# A nanobody at the tryptophan patch of a DUF5071 protein

A tryptophan set in a helix is the landmark of this site on the target, a DUF5071 domain-containing protein from Chitinophaga. It shares the surface with a phenylalanine and with acidic and basic side chains. All structures and binding outcomes described here come from computation, not from experiment.

Target sequence: MKSYIPKAKDDLQAVSILEELPFEEVRMDVTRLLEWVQDLRWHVSRPIGEYLAPHVNEIKDEILQVFSTDDDEWKFSIMAGLIKQAPIKLDEELEVVIKRMRDSPTQREEDADLKWIAEKILN

Starting nanobody (VHH) sequence: QLQLVESGGGLVQAGGSMRLSCAASGSSFSRQMGWHRQAPGKQRELVAAIAFDLTKYDDSVKGRFTISRDNTKNTVYLQMNSLKVEDTAVYYCARKVFVRRGAKIYWGQGTQVTVSS

A model of the two together, with the target as the first chain:
């Protein structure tokens, strides 16, 4: 059951297992999967973000929980590796947050390039 | 200690091309690298930045400059084509490191680019 949760930043075996599973089988572990999308330099982060991207609206609350933290690298990684890759229109609640980051970023958000990635997602 | 070593600057005629390189030592955790420039009497300004597959450019250089990165060498490049006299400046490599409460920017010592008419 947890064989699809990475044990290391380069645990591509776990990612291979994840990629074969329907989303419904991993839904309860999304918060843990998002922890592995903390930094797109990790080998596991992009594939996990891409796996989750079609389900961006189903995992909206888990994404918003990440946005409530002070971990700006994690926010950037979720935006670039998951949200930007989504093949569907974003839920309004996500879109509102991303528009605010584009149009009225805090200084911290600007320093962390969250305005930059918000522009890429929306424009 | 983080060190950034720029190379490739010099004198070039308008319309010419030049490639700048910046090798970064230290941690591989830096997500963003980029180039800034400072012309005499002006503020240092962003020229180009790269983060993973994302790039951005100052409007004055779009279509003429290309930023790229070789992660195996931890090196960032700036290819400058169709150079104009207005591109004359000291070019600084920058490495942005994210910390819990923001970002810290590390600068190279700079390389002079002079474009003659």
């Amino acid at each position: 059951m947890k064989s699809y949760i990475p044990k290391a930043k380069d645990d591509l075996q776990a990612v291979s297992i994840l990629e074969e599973l329907p989303f419904e089988e991993v839904r309860m572990d999304v918060t843990r999967l998002l922890e592995w999308v903390q930094d797109l330099r990790w080998h596991v982060s992009r594939p996990i973000g891409e796996y989750l991207a079609p389900h961006v609206n189903e995992i909206k609350d888990e994404i918003l929980q990440v946005f409530s933290t002070d971990d700006d690298e994690w926010k950037f990684s979720i935006m670039a590796g998951l949200i930007k890759q989504a093949p569907i229109k974003l839920d309004e609640e996500l879109e509102v947050v991303i528009k605010r980051m584009r149009d009225s970023p805090t200084q911290r958000e600007e320093d962390a390039d969250l305005k930059w990635i918000a522009e890429k997602i929306l424009n | 200690q983080l060190q950034l070593v720029e190379s490739g600057g010099g004198l070039v005629q308008a319309g010419g091309s030049m490639r700048l390189s910046c090798a970064a030592s230290g941690s591989s955790f830096s997500r963003q690298m980029g180039w800034h420039r400072q012309a005499p009497g002006k503020q240092r300004e962003l020229v180009a930045a790269i983060a993973f597959d994302l790039t951005k450019y100052d409007d004055s250089v779009k279509g003429r400059f290309t930023i790229s990165r070789d992660n195996t060498k931890n090196t960032v490049y700036l290819q400058m084509n169709s150079l104009k006299v207005e591109d004359t400046a000291v070019y600084y490599c920058a490495r942005k490191v994210f910390v819990r409460r923001g970002a810290k920017i590390y600068w190279g010592q700079g390389t002079q680019v002079t474009v003659s008419s």

Residues are numbered sequentially along each chain, not by an antibody scheme. At the start, the binder's CDR2 loop covers the landmark, Trp116, and target Phe76. CDR1 reaches target Arg41 and Glu73, while CDR3 meets target Asp111 to Asp113. Each mutant is built on the best design so far, initially the starting nanobody, and is compared with it.

## The Trp116 face and the CDR3 edge

A51I+K56R changes two binder residues that rest against target Trp116. The mutant ranks about level with the start and is not kept. Ile51 extends to target Phe76 and Asp113, and Arg56 forms a salt bridge with Asp113. Binder Gln32 loses its hold on Asp113 and Trp116, however, so gains and losses may cancel.

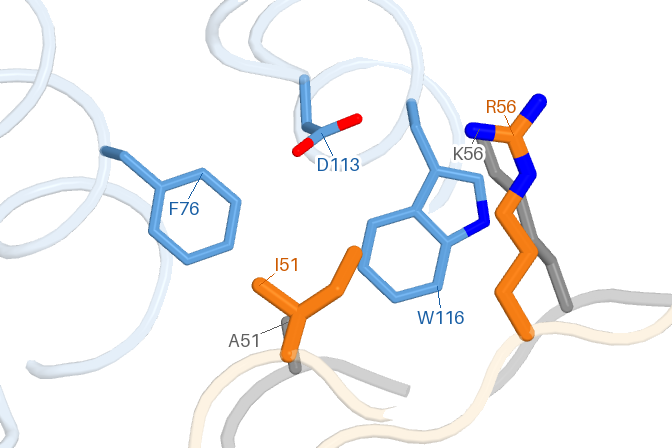
A51I+K56R beside target Phe76, Asp113 and Trp116, with old side chains in gray, new ones in orange and target residues in blue. Dashes in these pictures mark polar contacts in a single prediction; some don't hold up in repeat predictions, and the text doesn't count them.

F98N+R101S replaces a CDR3 ring lying on target Ala112 and Asp113, and an arginine with no stable partner. The pair is computed to be neutral and is set aside. Asn98 still meets Ala112 and hydrogen-bonds to target Glu73, perhaps compensating for the missing ring, while Ser101 grazes target Arg108.

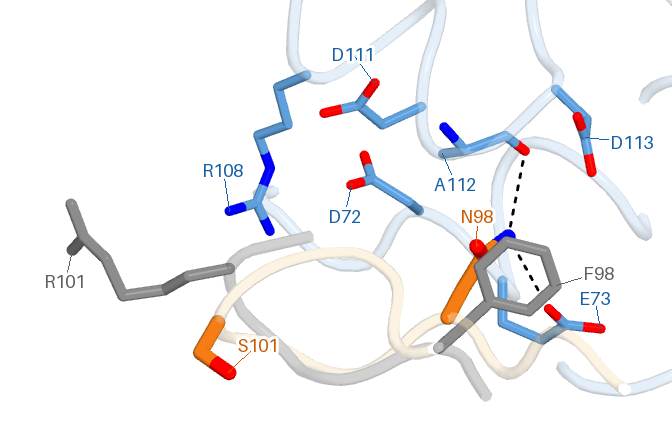
F98N+R101S near target Glu73, Arg108, Ala112 and Asp113.

## CDR2 and CDR1 around Phe76

In S28Y+L54E, binder Ser28 has no lasting contact, whereas Leu54 nestles among target Phe76, Trp116 and Ile117. The mutant ranks far lower. It cannot be placed reliably on the target, so its contacts are unknown, but a carboxylate would probably pay heavily for shedding water in such a nonpolar spot.

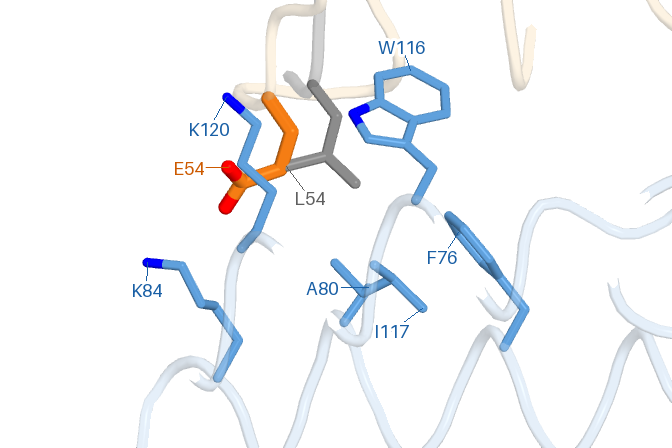
L54E among target Phe76, Trp116 and Ile117.

L54Y+T55L alters the same leucine and binder Thr55, whose backbone hydrogen-bonds to target Lys120. This is computed to be strongly unfavorable, and no dependable arrangement emerges. Tyrosine may be too bulky or too polar for the leucine's place, although the mutation at 55 could also be responsible.

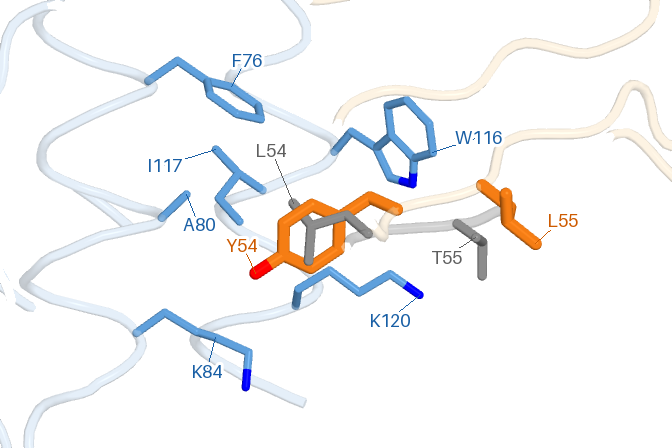
L54Y+T55L beside target Phe76, Trp116, Ile117 and Lys120.

F52L+R101W removes the binder ring that touches target Leu40, Arg41 and Phe76, and puts tryptophan at the unengaged position 101. The mutant ranks lower, with an uncertain binding geometry. Leucine plausibly cannot span the surface that a flat ring covers.

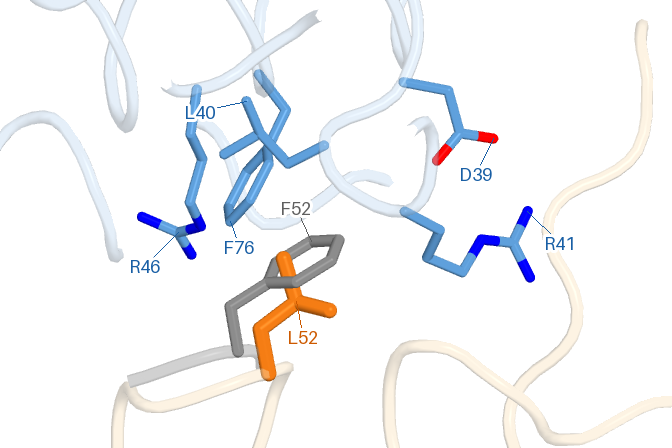
F52L facing target Leu40, Arg41 and Phe76.

S30N+I50Y involves binder residues that only brush the target, Ser30 at Arg41 and Ile50 at Trp116. It ranks far lower. The model settles on no clear complex, and the faint original contacts do not explain so large a loss.

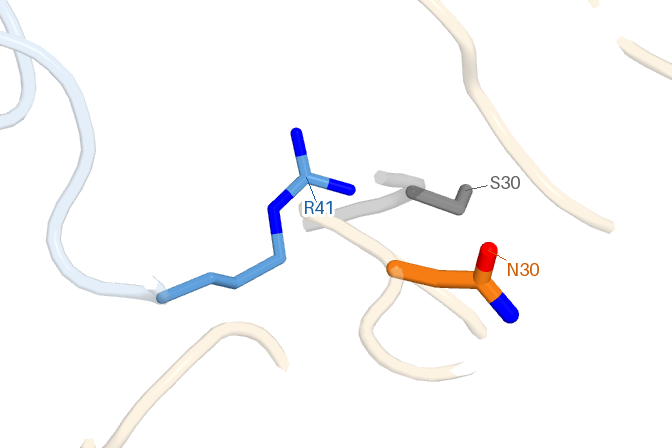
S30N near target Arg41, with the mutant laid onto the earlier design's pose.

R31K+F52Y adds a hydroxyl to the ring at 52 and exchanges binder Arg31, which pairs with target Glu73, leans on Phe76 and hydrogen-bonds to the Ala112 backbone. The result is computed to be unfavorable, and the docking is unresolved. Lysine may fail to reproduce the reach and hydrogen bonding of arginine, though the two mutations are not separated here.

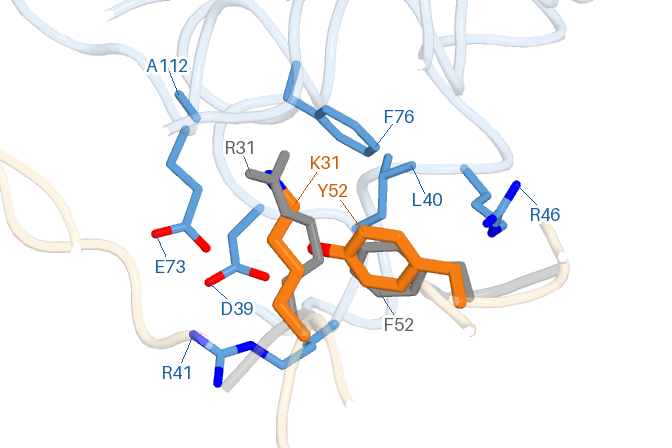
R31K+F52Y with target Leu40, Arg41, Glu73, Phe76 and Ala112.

S30G+R31L removes the same arginine's charge along with the serine side chain beside target Arg41. The ranking is essentially unchanged, and the starting design stays. Gly30 makes no regular contact, Leu31 lies against target Phe76, and binder Phe98 picks up target Glu73. The salt bridge from position 31 thus appears dispensable, at least when other packing replaces it.

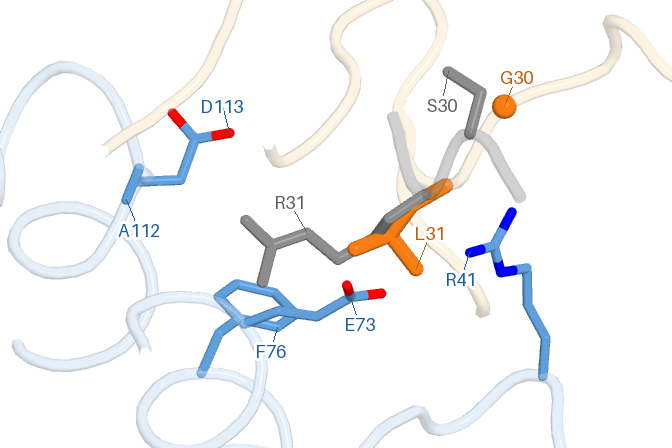
S30G+R31L near target Arg41, Glu73 and Phe76.

A51I+F52Y enlarges both the binder alanine on target Trp116 and the ring on target Leu40, Arg41 and Phe76. The mutant ranks far higher and becomes the best design so far. Ile51 bridges target Phe76, Asp113 and Trp116, Tyr52 adds target Asp39 to the ring's partners, and binder Lys56 gains a salt bridge to Asp113. Fuller packing probably outweighs the loss of contacts such as that between binder Leu54 and target Ile117. Each mutation has already appeared with another partner without benefit, so the credit belongs to the pair.

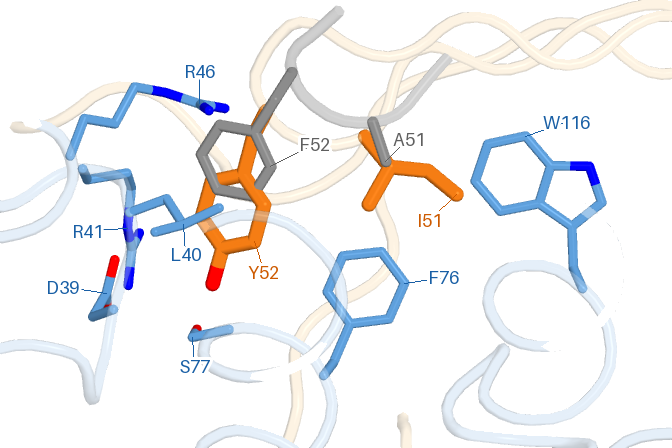
A51I+F52Y against target Asp39, Leu40, Arg41, Phe76 and Trp116.

## The core and its flanking salt bridges

With Ile51 and Tyr52 carried forward, I51F+D53K puts a ring in the isoleucine's place between target Phe76 and Trp116 and reverses the binder charge paired with target Arg46. It is computed to be highly unfavorable, with no trustworthy placement. Lys53 would be expected to repel Arg46, and Phe51 may crowd the core.

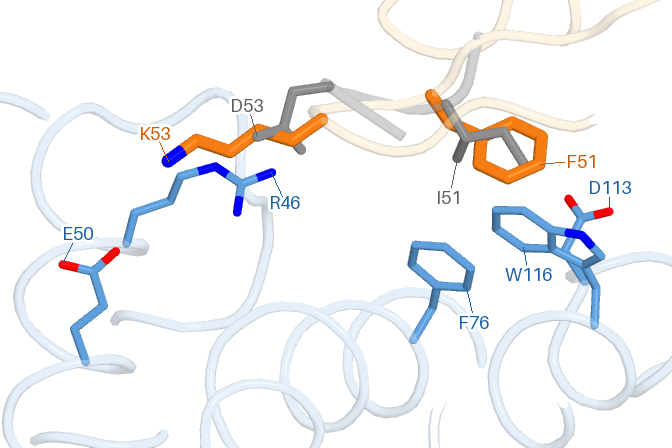
I51F+D53K superimposed on the earlier design's pose, beside target Arg46, Phe76, Asp113 and Trp116.

R31I+L54K changes binder Arg31, which now only skims the target, and Leu54, which sits on target Trp116. The mutant ranks far lower and finds no definite orientation. Since position 31 has tolerated leucine, suspicion falls on Lys54. Glutamate, tyrosine and lysine at 54 all accompany large losses, suggesting a need for a modest, nonpolar side chain.

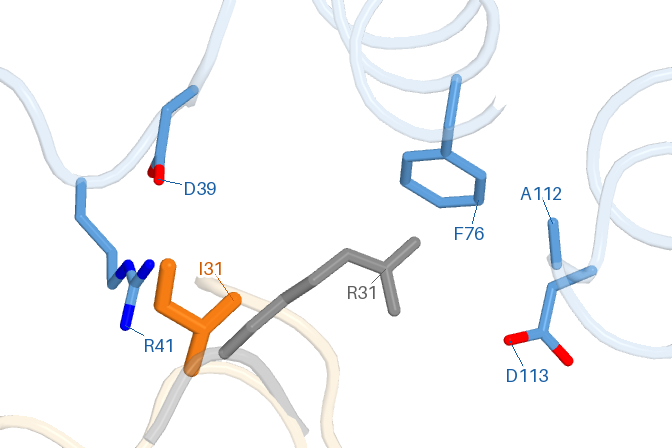
R31I laid onto the earlier design's pose, near target Arg41, Phe76, Ala112 and Asp113.

S30N+K56I combines the marginal serine near target Arg41 with the binder lysine that pairs with target Asp113 and lies along Trp116. The computed effect is strongly unfavorable. New contacts cannot be assigned, but isoleucine has no charge to offer Asp113, a likely cost. S30N is also present in an earlier large loss and may contribute.

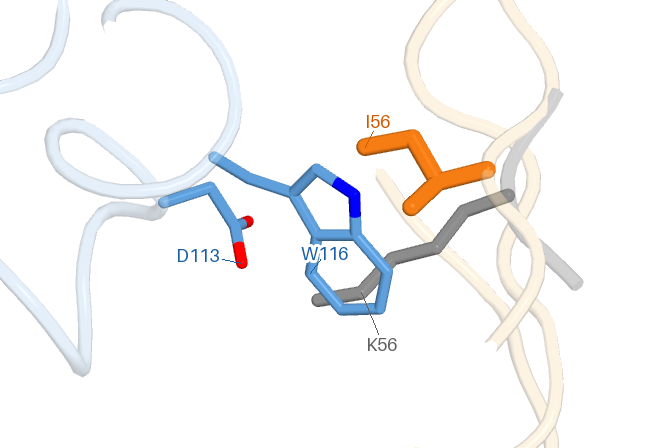
K56I beside target Asp113 and Trp116.

## The Arg41 loop and the Asp113 patch

F29M+Y52N replaces two binder rings that press on target Arg41, with Tyr52 also covering Asp39, Leu40 and Phe76. The mutant ranks far lower, and its complex is poorly defined. As with leucine at 52, the likely problem is that a smaller side chain cannot stand in for the aromatic surface.

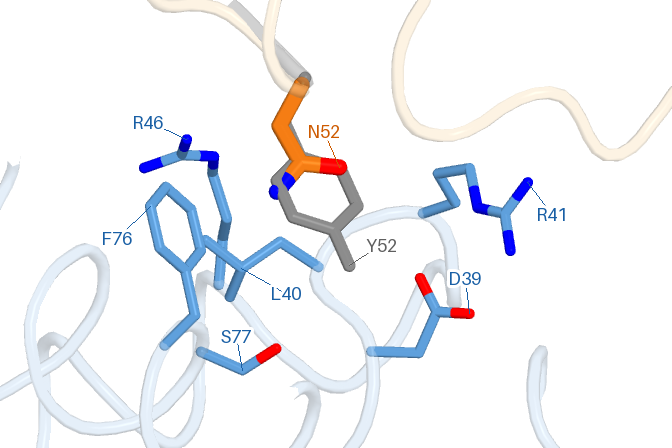
Y52N facing target Asp39, Leu40, Arg41 and Phe76.

D53S+K96N neutralizes the binder's partner for target Arg46, together with Lys96, which engages target Asp113 and the Asp111 backbone. This is computed to be very unfavorable. No convincing fit is found, plausibly because short, neutral side chains give up salt bridges on both flanks of the core.

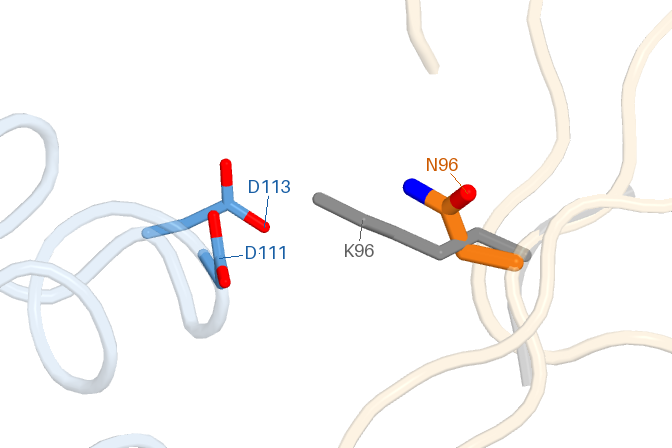
K96N overlaid on the earlier design's pose, with target Asp111 and Asp113.

In F29R+R101G, binder Phe29 holds target Arg41 through packing and a backbone hydrogen bond, while Arg101 now lies near the like charge of target Arg108. The mutant ranks higher, and both mutations are carried forward. Arg29 keeps only the backbone bond, and Gly101 has no persistent contact. Relief of repulsion at Arg108 is a reasonable explanation, though neither mutation is tested alone and earlier pairs that remove Arg101 bring no gain.

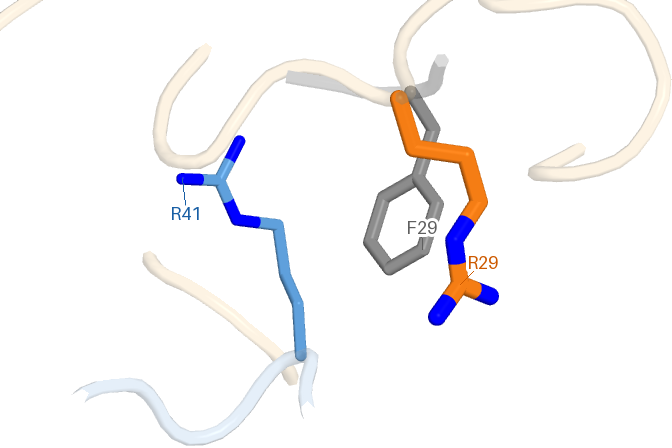
F29R beside target Arg41.

I51L+K56Y changes two binder residues that share target Asp113 and Trp116, with Ile51 also touching Phe76. The mutant ranks far below the best design so far and yields no reliable geometry. Tyrosine, like isoleucine before it, cannot supply the salt bridge from 56, and leucine's different branching may fit less well at 51.

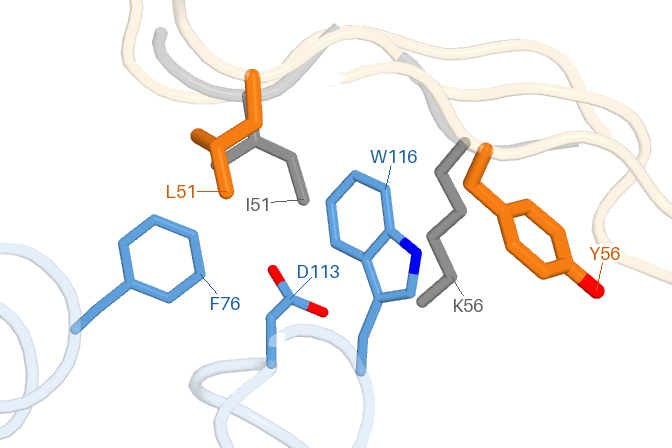
I51L+K56Y against target Phe76, Asp113 and Trp116.

D53Y+K56I exchanges the CDR2 charges that pair with target Arg46 and Asp113 for uncharged side chains. The pair is computed to be strongly unfavorable, leaving the binder's position in doubt. The result agrees with every other mutant that removes either charge, which suggests that these salt bridges help to anchor the loop.

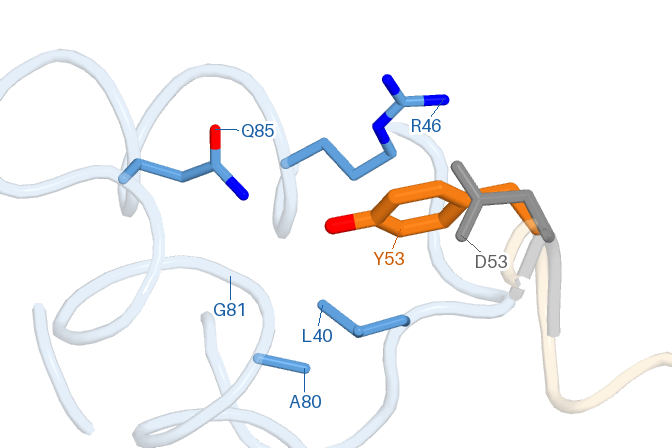
D53Y near target Leu40, Arg46 and Ala80.

## CDR3 and the charged rim

K96H+F98K alters the binder lysine on target Asp111 and Asp113, and the ring now resting on target Glu73 and Ala112. The mutant ranks far lower. His96 disengages from the target, while Lys98 forms a salt bridge with target Asp71, and binder Arg31 and Tyr52 gain bonds to Glu73. These additions apparently cannot repay the loss of the lysine anchor, the ring or both.

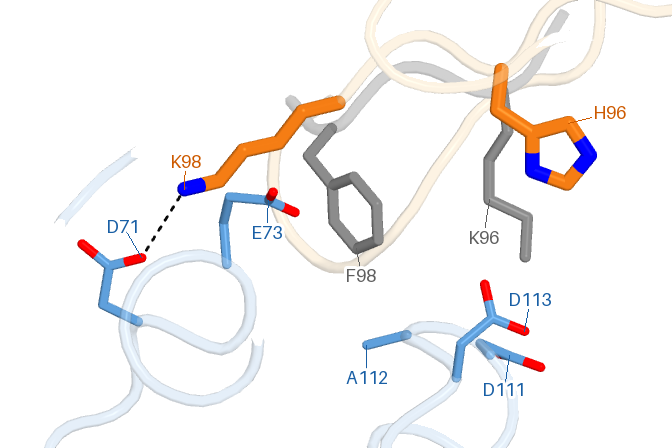
K96H+F98K with target Asp71, Glu73, Asp111, Ala112 and Asp113.

K56R+G102R changes the binder lysine on target Asp113 and Trp116, and a CDR3 glycine with no settled contact. The pair is computed to be favorable and is kept. Arg56 retains both interactions, and its flat guanidinium group may suit the tryptophan ring. Arg102 lies against target Arg108 despite their like charges, and binder Gly101 gains a backbone-to-backbone hydrogen bond with target Asp72. Either mutation could account for the gain.

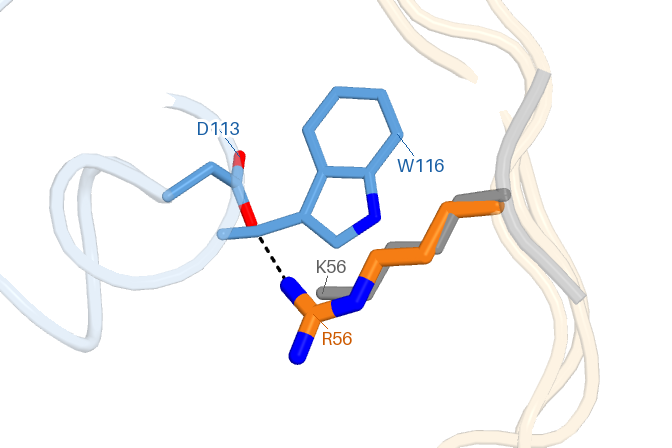
K56R beside target Asp113 and Trp116.

## The interface as a whole

The best design overall carries F29R+A51I+F52Y+K56R+R101G+G102R. It ranks far higher than the start, and its interface is predicted with confidence.

Final sequence: QLQLVESGGGLVQAGGSMRLSCAASGSSRSRQMGWHRQAPGKQRELVAAIIYDLTRYDDSVKGRFTISRDNTKNTVYLQMNSLKVEDTAVYYCARKVFVRGRAKIYWGQGTQVTVSS

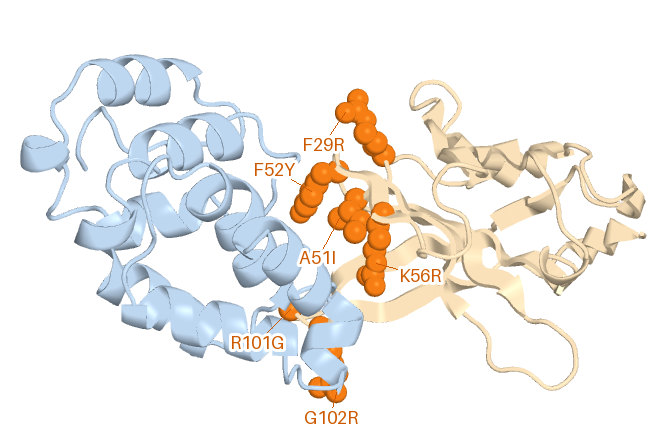
The final complex, with the target in pale blue, the binder in pale orange and side chains that differ from the start as orange spheres.

The predictions favor a closely fitted CDR2. Isoleucine at binder position 51 reaches target Phe76 and Trp116, an aromatic ring at 52 covers target Asp39 to Arg41, and leucine at 54 rests on Trp116. The largest predicted gain comes from Ile51 and Tyr52 together.

Around this core they favor complementary charges: aspartate at binder 53 for target Arg46, and lysine or arginine at 56 plus lysine at 96 for target Asp113. The rim is more permissive. Binder position 29 bonds through its backbone, 31 and 98 accept some substitutions, and glycine at 101 followed by arginine at 102 suits the modelled edge near target Asp72 and Arg108.

The features to avoid, as inferred from paired mutations, are charge or a bulky ring at 54, loss of the ring at 52, and loss of the charges at 53, 56 or 96. New polar contacts at the rim should not be expected to make up for a missing anchor.